Scientist: The target is the bacterial crossover junction endodeoxyribonuclease RuvC: MKALGVDPGSVVTGYGVVEGAGQKLTHVTSGFLKVGNRPSFPERLGAIYQGLSKIIREYTPEVMAIESLFFSKNVKSAILLGHARGVAILAGVNAGLEVYEYSPLEIKQSVVGYGRADKGQVQEMIRILLSLRETPESNMADALAVAVCHLNTAGSIARIERKESGYRL
The starting nanobody is: QVQLVQSGGGLVQAGGSLRLSCAASVRSDSILLAGWYRQAPGKQRELVADIFSSGSTKYADSGKGRFTISRDNAKNTVYLQMNRLKPEDTAVYYCHAVVYLGGIIEAWGQGTQVTVSS

In silico complex, binder last:
């Protein structure tokens, strides 16, 4: 199964494609879309949609995994993030992908085995799990982590119950 | 499935040393991440040190320069050497490991009390 993970952002959107085959995780591609240089917010949303649609066409993932939206203290930032996230979801839906959501705690538990894992622990574990030469940047690491979280959850079993599972839609 | 057995805690005077041990029931080459956490009364569990299969290590600021994490792969054991102990280091210490056994599996040790008297 190939999973596309997305870390949505109105300035930088991270993405990662990971393949799970049996118990093996293989890095397919990762990167980010720098859209903050666009003249307007609608054009940034358009760039996110078209960038993700191109990645889906090129790498043919079967599912999209995305971090669940959590409440922000800054209402404006939460709204901007919500728009970027909605556009990312739409790109997946229009390409025929099932879309799954995972909480930050679920992602950290799945990748590091500890729901309070810090950024460095997540980044280094992703590097190890996917056999990367260098520790990925934060945006790419977060996108790869949600993809790995999905592959661990979908490929595993009844252990899904361990926690809050954000399986569906 | 995966068992982590801890030893080496106890009571020590301030300025003293202790070495904590954590023996795993699985081969060391399946352990991707091992570490030590601690929990003082009324506080949340916090990272003390970790070591990755890559050899990378991380130390919490509270123990940096005093604590050393290491692995003995032949014995499937992880160690925490704690030097120049302070009363503030008093806590229950937990071993943690993330292992690969047909998937990613995490495990915790039973906990070891460390008490540092002034």
């Amino acid at each position: 199964m190939k999973a596309l993970g997305v870390d949505p952002g109105s300035v930088v959107t991270g993405y990662g494609v990971v393949e799970g085959a049996g118990q093996k995780l293989t890095h397919v591609t990762s990167g980010f879309l720098k859209v903050g240089n666009r003249p307007s917010f609608p054009e940034r949303l358009g760039a996110i949609y078209q960038g993700l649609s191109k990645i889906i066409r090129e790498y043919t993932p079967e599912v999209m995994a995305i971090e669940s939206l959590f409440f922000s203290k800054n209402v404006k930032s939460a709204i901007l993030l919500g728009h970027a996230r909605g556009v990312a979801i739409l790109a997946g839906v229009n390409a025929g992908l099932e879309v799954y959501e995972y909480s930050p705690l679920e992602i950290k538990q799945s990748v590091v085995g500890y729901g309070r894992a810090d950024k460095g622990q997540v980044q280094e574990m992703i590097r190890i799990l996917l056999s990367l030469r260098e520790t990925p940047e934060s945006n790419m690491a977060d996108a790869l982590a949600v993809a790995v979280c999905h592959l661990n959850t979908a490929g595993s079993i009844a252990r899904i119950e361990r926690k809050e599972s954000g399986y569906r839609l | 499935q995966v068992q982590l057995v801890q030893s080496g805690g106890g009571l020590v005077q301030a300025g003293g040393s202790l070495r904590l041990s954590c023996a795993a029931s699985v081969r060391s080459d399946s352990i991707l991440l091992a570490g030590w956490y601690r929990q003082a009364p009324g506080k949340q569990r916090e990272l003390v040190a970790d070591i990755f299969s890559s050899g990378s290590t991380k130390y919490a600021d509270s123990g940096k320069g005093r604590f050393t994490i290491s692995r003995d792969n032949a014995k499937n054991t992880v160690y925490l050497q704690m030097n120049r102990l302070k009363p503030e280091d008093t806590a229950v210490y937990y071993c943690h490991a993330v292992v690969y056994l047909g998937g990613i599996i995490e495990a915790w040790g039973q906990g070891t009390q460390v008490t540092v008297s002034s």
All structures and binding effects here are predicted, not measured.

Does F52H/G102N, numbered sequentially along the nanobody, favour or disfavour binding?

Colleague: It is predicted to disfavour binding strongly. Phe52 in CDR2 rests against the target's helical Gln121, Glu124, Met125 and Ile128, while the backbone of Gly102 in CDR3 hydrogen-bonds to target Gln23. The candidate has no reliable placement, so its contacts are unknown, but the smaller, more polar histidine may cover that helix poorly.

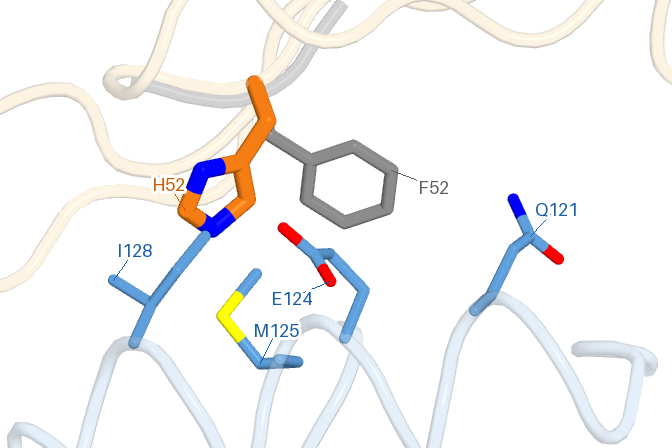
F52H laid onto the earlier pose, with the old side chain gray, the new one orange, and target Gln121, Glu124, Met125 and Ile128 blue. Throughout, dashed lines are the polar contacts of just the one model drawn; the text follows the consensus of the predictions, so the two can differ.

Scientist: Should S54K/G102H be avoided?

Colleague: Yes, predicted binding drops sharply, so the starting design remains the current lead. Ser54 in CDR2 hydrogen-bonds to target Glu124. Lysine offers a complementary charge, yet no clear binding mode emerges. It may be too long, or CDR3 may need glycine's flexibility.

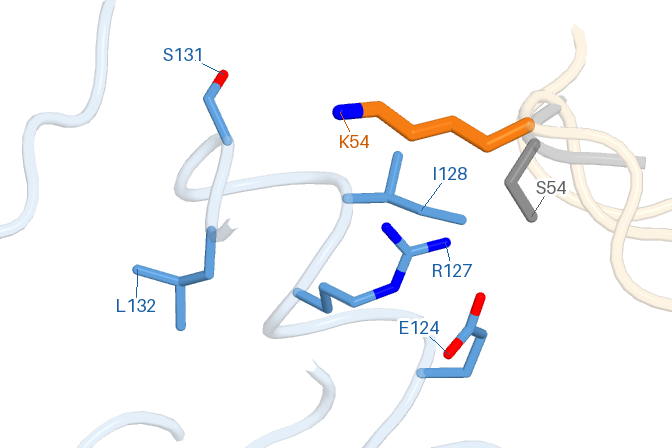
S54K beside target Glu124, Arg127 and Ile128.

Scientist: Does L33V/S54W gain or lose affinity?

Colleague: It loses much of its predicted affinity. Leu33 in CDR1 lies against target Met125, which valine may not reach, and tryptophan puts a bulky ring where serine bonds to target Glu124. Where either new side chain settles is uncertain.

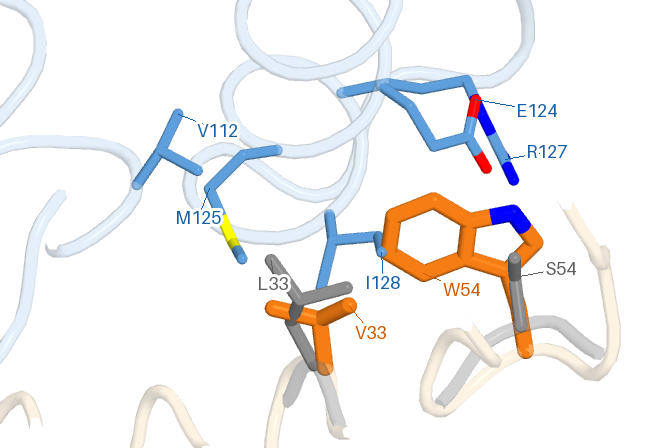
L33V/S54W laid onto the earlier pose, near target Glu124, Met125 and Ile128.

Scientist: Is L33F/F52Q favourable for binding?

Colleague: It is computed to be very unfavourable. Both original residues touch target Met125, and the candidate cannot be placed with confidence. A ring at 33 apparently cannot make up for turning the ring at 52 into a polar amide.

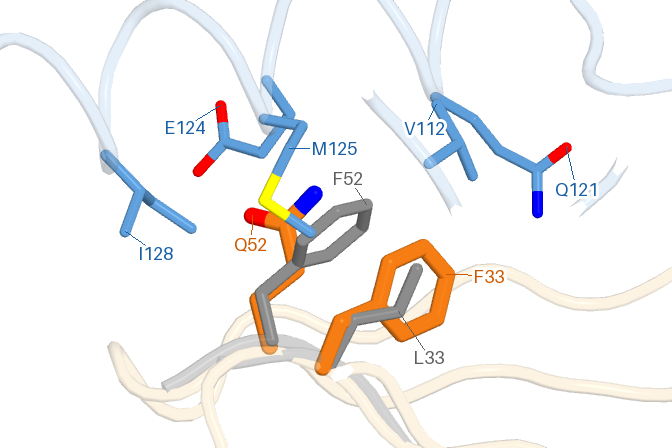
L33F/F52Q laid onto the earlier pose, near target Gln121, Met125 and Ile128.

Scientist: Should a designer avoid I105P/E106D?

Colleague: Yes, modelled binding falls, though less steeply. In CDR3, Ile105 has no steady target contact, while Glu106 leans on the target's loop residue Gly113. The new arrangement is unresolved, but proline could bend the backbone and aspartate shortens the reach.

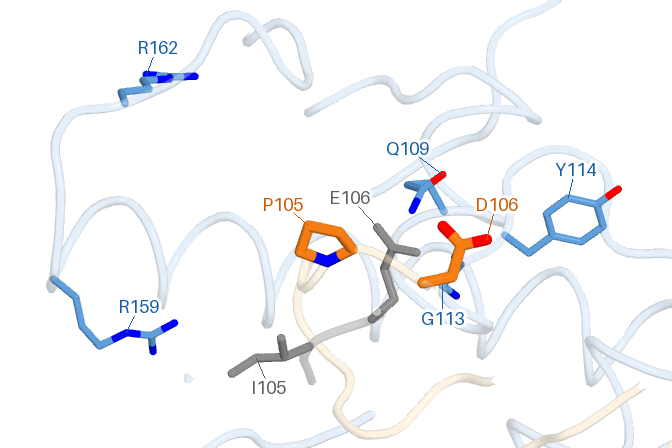
I105P/E106D with target Gln109, Gly113 and Tyr114.

Scientist: What happens to affinity with L32W/I104Y?

Colleague: A large loss is predicted. Leu32 in CDR1 meets target Met125 and Ile128, and Ile104 in CDR3 meets target Leu129. No dependable complex emerges with the aromatic replacements, which may crowd this hydrophobic face of the helix.

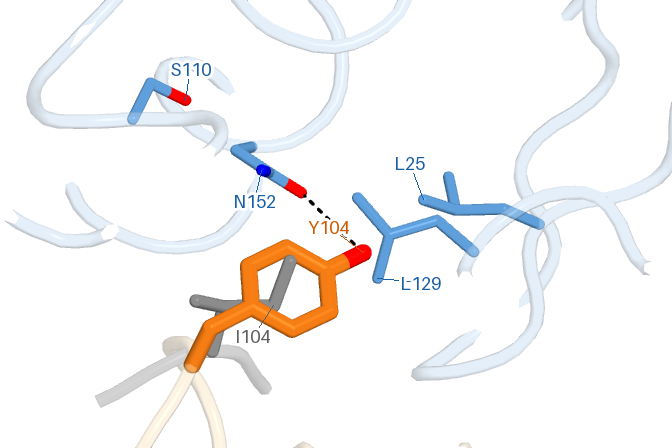
I104Y among target Leu25, Ser110, Leu129 and Asn152.

Scientist: Does L33H/Y100E help or hinder binding?

Colleague: It is expected to hinder it greatly. Tyr100 in CDR3 hydrogen-bonds to the backbone of target Gln23, a bond glutamate may not reproduce. Histidine also brings polarity to the position facing target Met125. The candidate's own contacts remain undetermined.

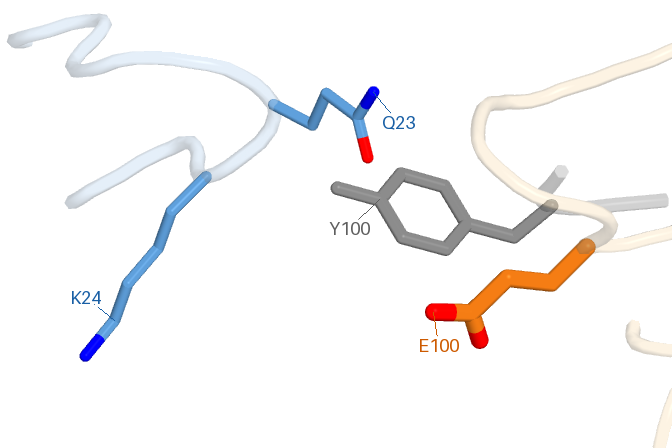
Y100E laid onto the earlier pose, beside target Gln23 and Lys24.

Scientist: Is L32F/Y100D one to avoid?

Colleague: Yes, computed binding falls far below the current lead's, with no trustworthy placement. Phenylalanine may fit target Met125 and Ile128 less well than leucine, and aspartate lacks the length and hydroxyl that tyrosine offers target Gln23.

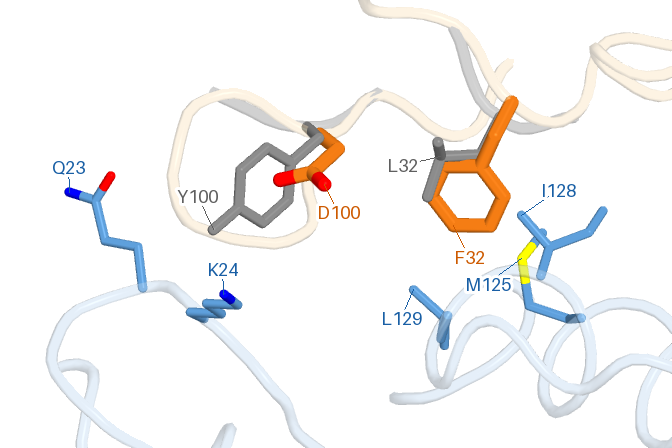
L32F/Y100D laid onto the earlier pose, with target Gln23, Met125 and Ile128.

Scientist: Does V98A/Y100F raise or lower affinity?

Colleague: It lowers predicted affinity drastically. Val98 in CDR3 only grazes target Val112 and Met125, and phenylalanine removes just the hydroxyl of Tyr100, yet the binding mode becomes uncertain. Losing the bond to target Gln23 may matter, or valine may support the loop's shape.

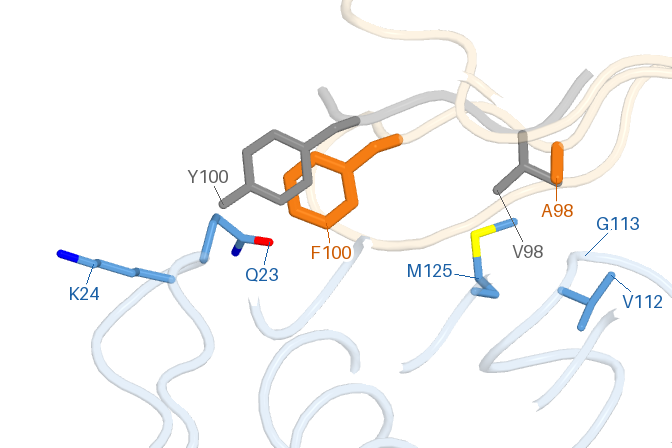
V98A/Y100F with target Gln23, Val112 and Met125.

Scientist: Does L32Y/F52M favour binding?

Colleague: No, it is heavily disfavoured in the prediction. Binder Leu32 and Phe52 jointly cover target Met125 and Ile128, and their replacements have no well-defined position. I suspect a larger ring at 32 and a flexible chain at 52 spoil that shared fit.

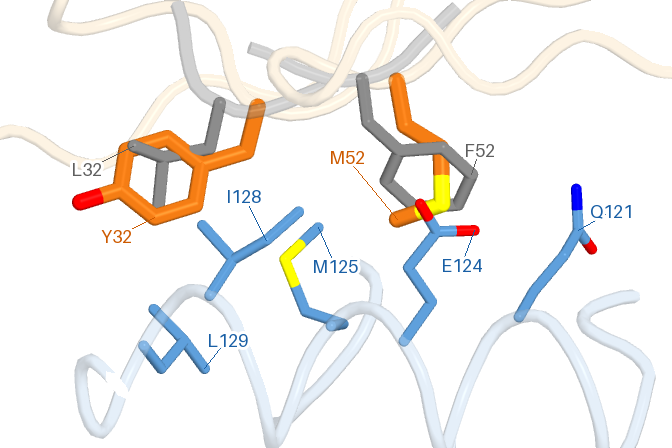
L32Y/F52M with target Gln121, Glu124, Met125 and Ile128.

Scientist: Should I steer clear of L32V/F52G?

Colleague: Yes, expected binding is far weaker. Valine shortens one side chain and glycine removes the other, probably leaving target Met125 and Ile128 poorly covered, although the modelled complex is too uncertain to show it.

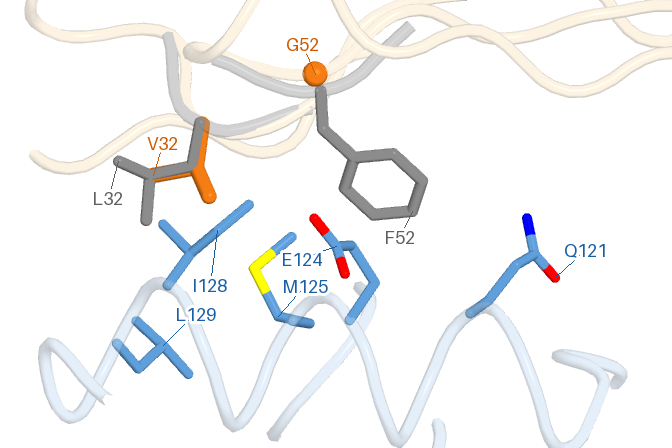
L32V/F52G laid onto the earlier pose, near target Met125 and Ile128.

Scientist: Is affinity gained or lost with S53P/S54E?

Colleague: Much is predicted to be lost. Ser53 in CDR2 only brushes target Ile128, while its neighbour bonds to target Glu124. The new contacts cannot be assigned, but proline may distort the loop and glutamate may repel Glu124.

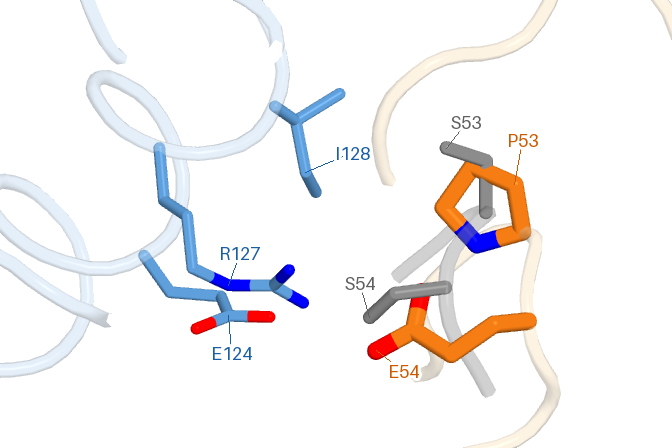
S53P/S54E laid onto the earlier pose, beside target Glu124, Arg127 and Ile128.

Scientist: Does L32F/F52Y work for or against binding?

Colleague: Strongly against, by prediction. The original contacts around target Met125 and Ile128 give way to no convincing arrangement. Both mutations add bulk, which suggests a tight fit, though the pairing prevents blaming tyrosine's hydroxyl alone.

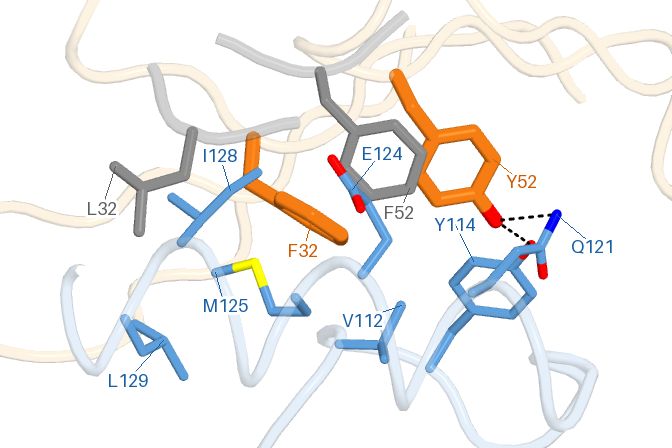
L32F/F52Y with target Gln121, Glu124, Met125 and Ile128.

Scientist: Should K58F/I104P be avoided?

Colleague: No, it boosts predicted binding and becomes the current lead. In CDR2, Lys58 gives up a salt bridge to target Asp118, and Phe58 lies against target Gly120 and Gln121. Position 104 moves from target Leu129 to Ser110, Val112 and Gly113. A flat ring may suit the exposed backbone at Gly120, while compact proline may steady CDR3; their contributions cannot be separated.

Elsewhere, binder Asp50 gains a hydrogen bond to target Tyr114, Tyr100 gains one to the backbone of target Ser110, and Ser56 settles against target Glu124. Binder Tyr37 loses its contact with target Tyr114, and Gln44 its bond to target Arg116.

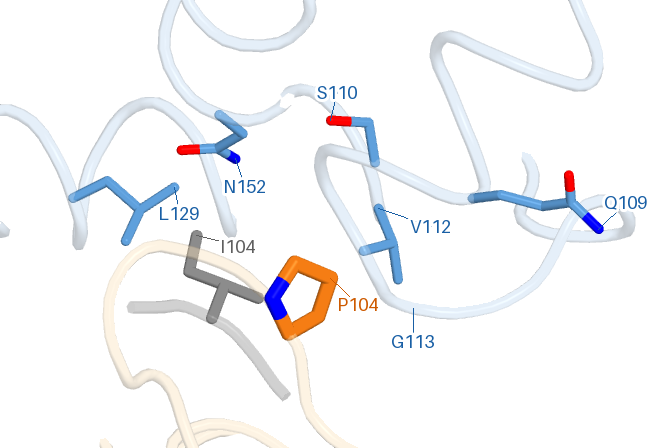
I104P with target Ser110, Val112, Gly113 and Leu129.

Scientist: Does adding S53T/S56K gain or lose affinity?

Colleague: It gains predicted affinity, and both mutations carry forward. Thr53 sits against target Ile128, which serine scarcely reaches, plausibly thanks to the extra methyl group. Lys56, also in CDR2, stays against target Glu124 but loses serine's hydrogen bond to it. The opposite charges may help, though no salt bridge appears.

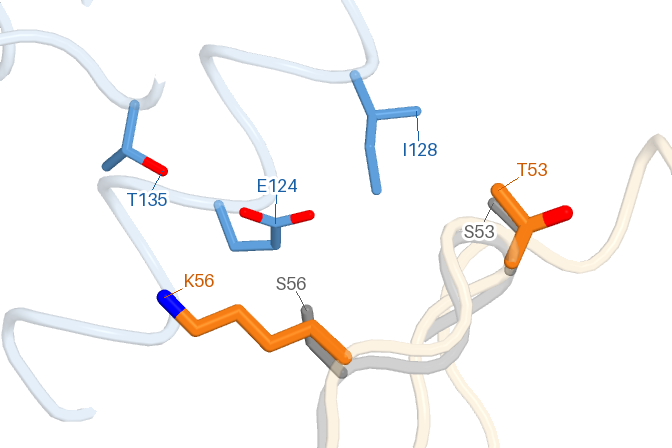
S53T/S56K with target Glu124, Ile128 and Thr135.

Scientist: Does V98L/P104E favour or disfavour binding?

Colleague: It markedly disfavours modelled binding, so the current lead stands. Val98 just skims target Val112, while Pro104 nestles against target Ser110, Val112 and Gly113. The candidate's placement is doubtful. Glutamate may loosen the loop and bring charge to an uncharged patch, and leucine may not fit valine's space.

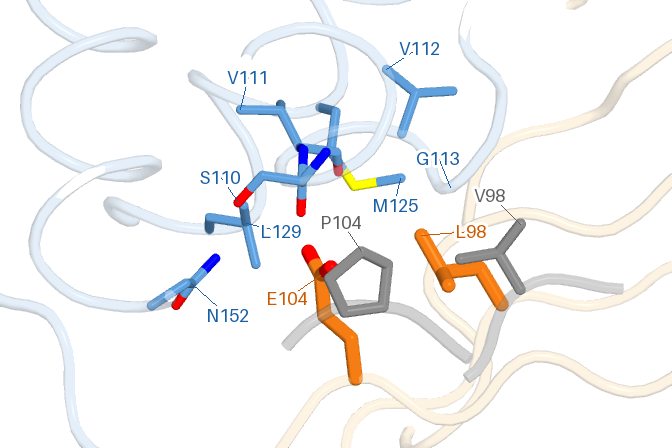
V98L/P104E with target Ser110, Val112, Gly113 and Met125.

Scientist: Is T53I/L101Y one to avoid?

Colleague: No, computed binding improves, making this the current lead. Ile53 keeps threonine's contact with target Ile128, now with a wholly nonpolar side chain. In CDR3, Leu101 hardly meets target Gln23, whereas Tyr101 lies against it and hydrogen-bonds to it. Either mutation could supply the gain.

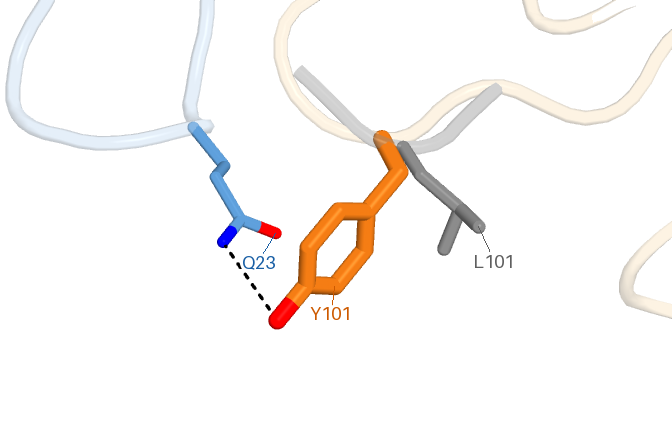
L101Y beside target Gln23.

Scientist: Does S54A/Y100R gain or lose affinity against the current lead?

Colleague: It is predicted to lose a great deal. Alanine cannot make serine's side-chain bond to target Glu124. Tyr100 by now touches target Val111 and Leu129, and hydrogen-bonds to target Asn152 and the backbone of Ser110 and Val111. Charged, flexible arginine probably suits that niche poorly, though no reliable complex shows it.

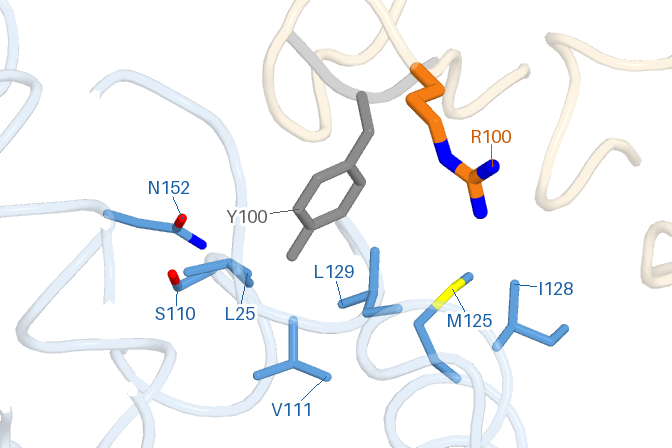
Y100R among target Ser110, Val111, Leu129 and Asn152.

Scientist: Which design comes out best overall?

Colleague: The one carrying S53I/S56K/K58F/L101Y/I104P, which has a confidently modelled interface and is predicted to bind far better than the start: QVQLVQSGGGLVQAGGSLRLSCAASVRSDSILLAGWYRQAPGKQRELVADIFISGKTFYADSGKGRFTISRDNAKNTVYLQMNRLKPEDTAVYYCHAVVYYGGPIEAWGQGTQVTVSS

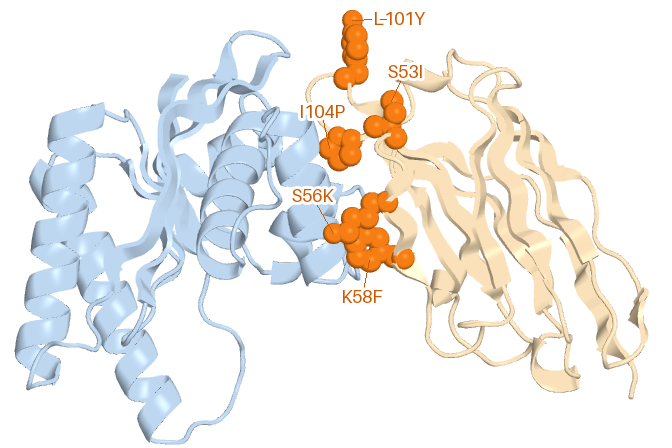
The final complex, with the target pale blue, the binder pale orange and side chains that differ from the start as orange spheres.

Scientist: What does this target want from a binder?

Colleague: The predictions favour a closely fitted hydrophobic cover over target Met125 and Ile128, made by binder Leu32, Leu33, Phe52 and Ile53. Around it, small polar Ser54 and Lys56 meet target Glu124, aromatic Phe58 covers target Gly120 and Gln121, and Asp50 bonds to target Tyr114 and Gln121. In CDR3 they favour tyrosines at 100 and 101, which combine ring contact with hydrogen bonding, and proline at 104 against target Ser110 and Gly113.

They disfavour candidates that resize or add polarity to binder positions 32, 33 and 52, replace Ser54, Val98, Tyr100 or Gly102, put tyrosine or glutamate at 104, or carry S53P or I105P/E106D. Because the mutations all come in pairs, each individual preference is an inference. The predicted gains come from keeping the central contacts and refining those around them.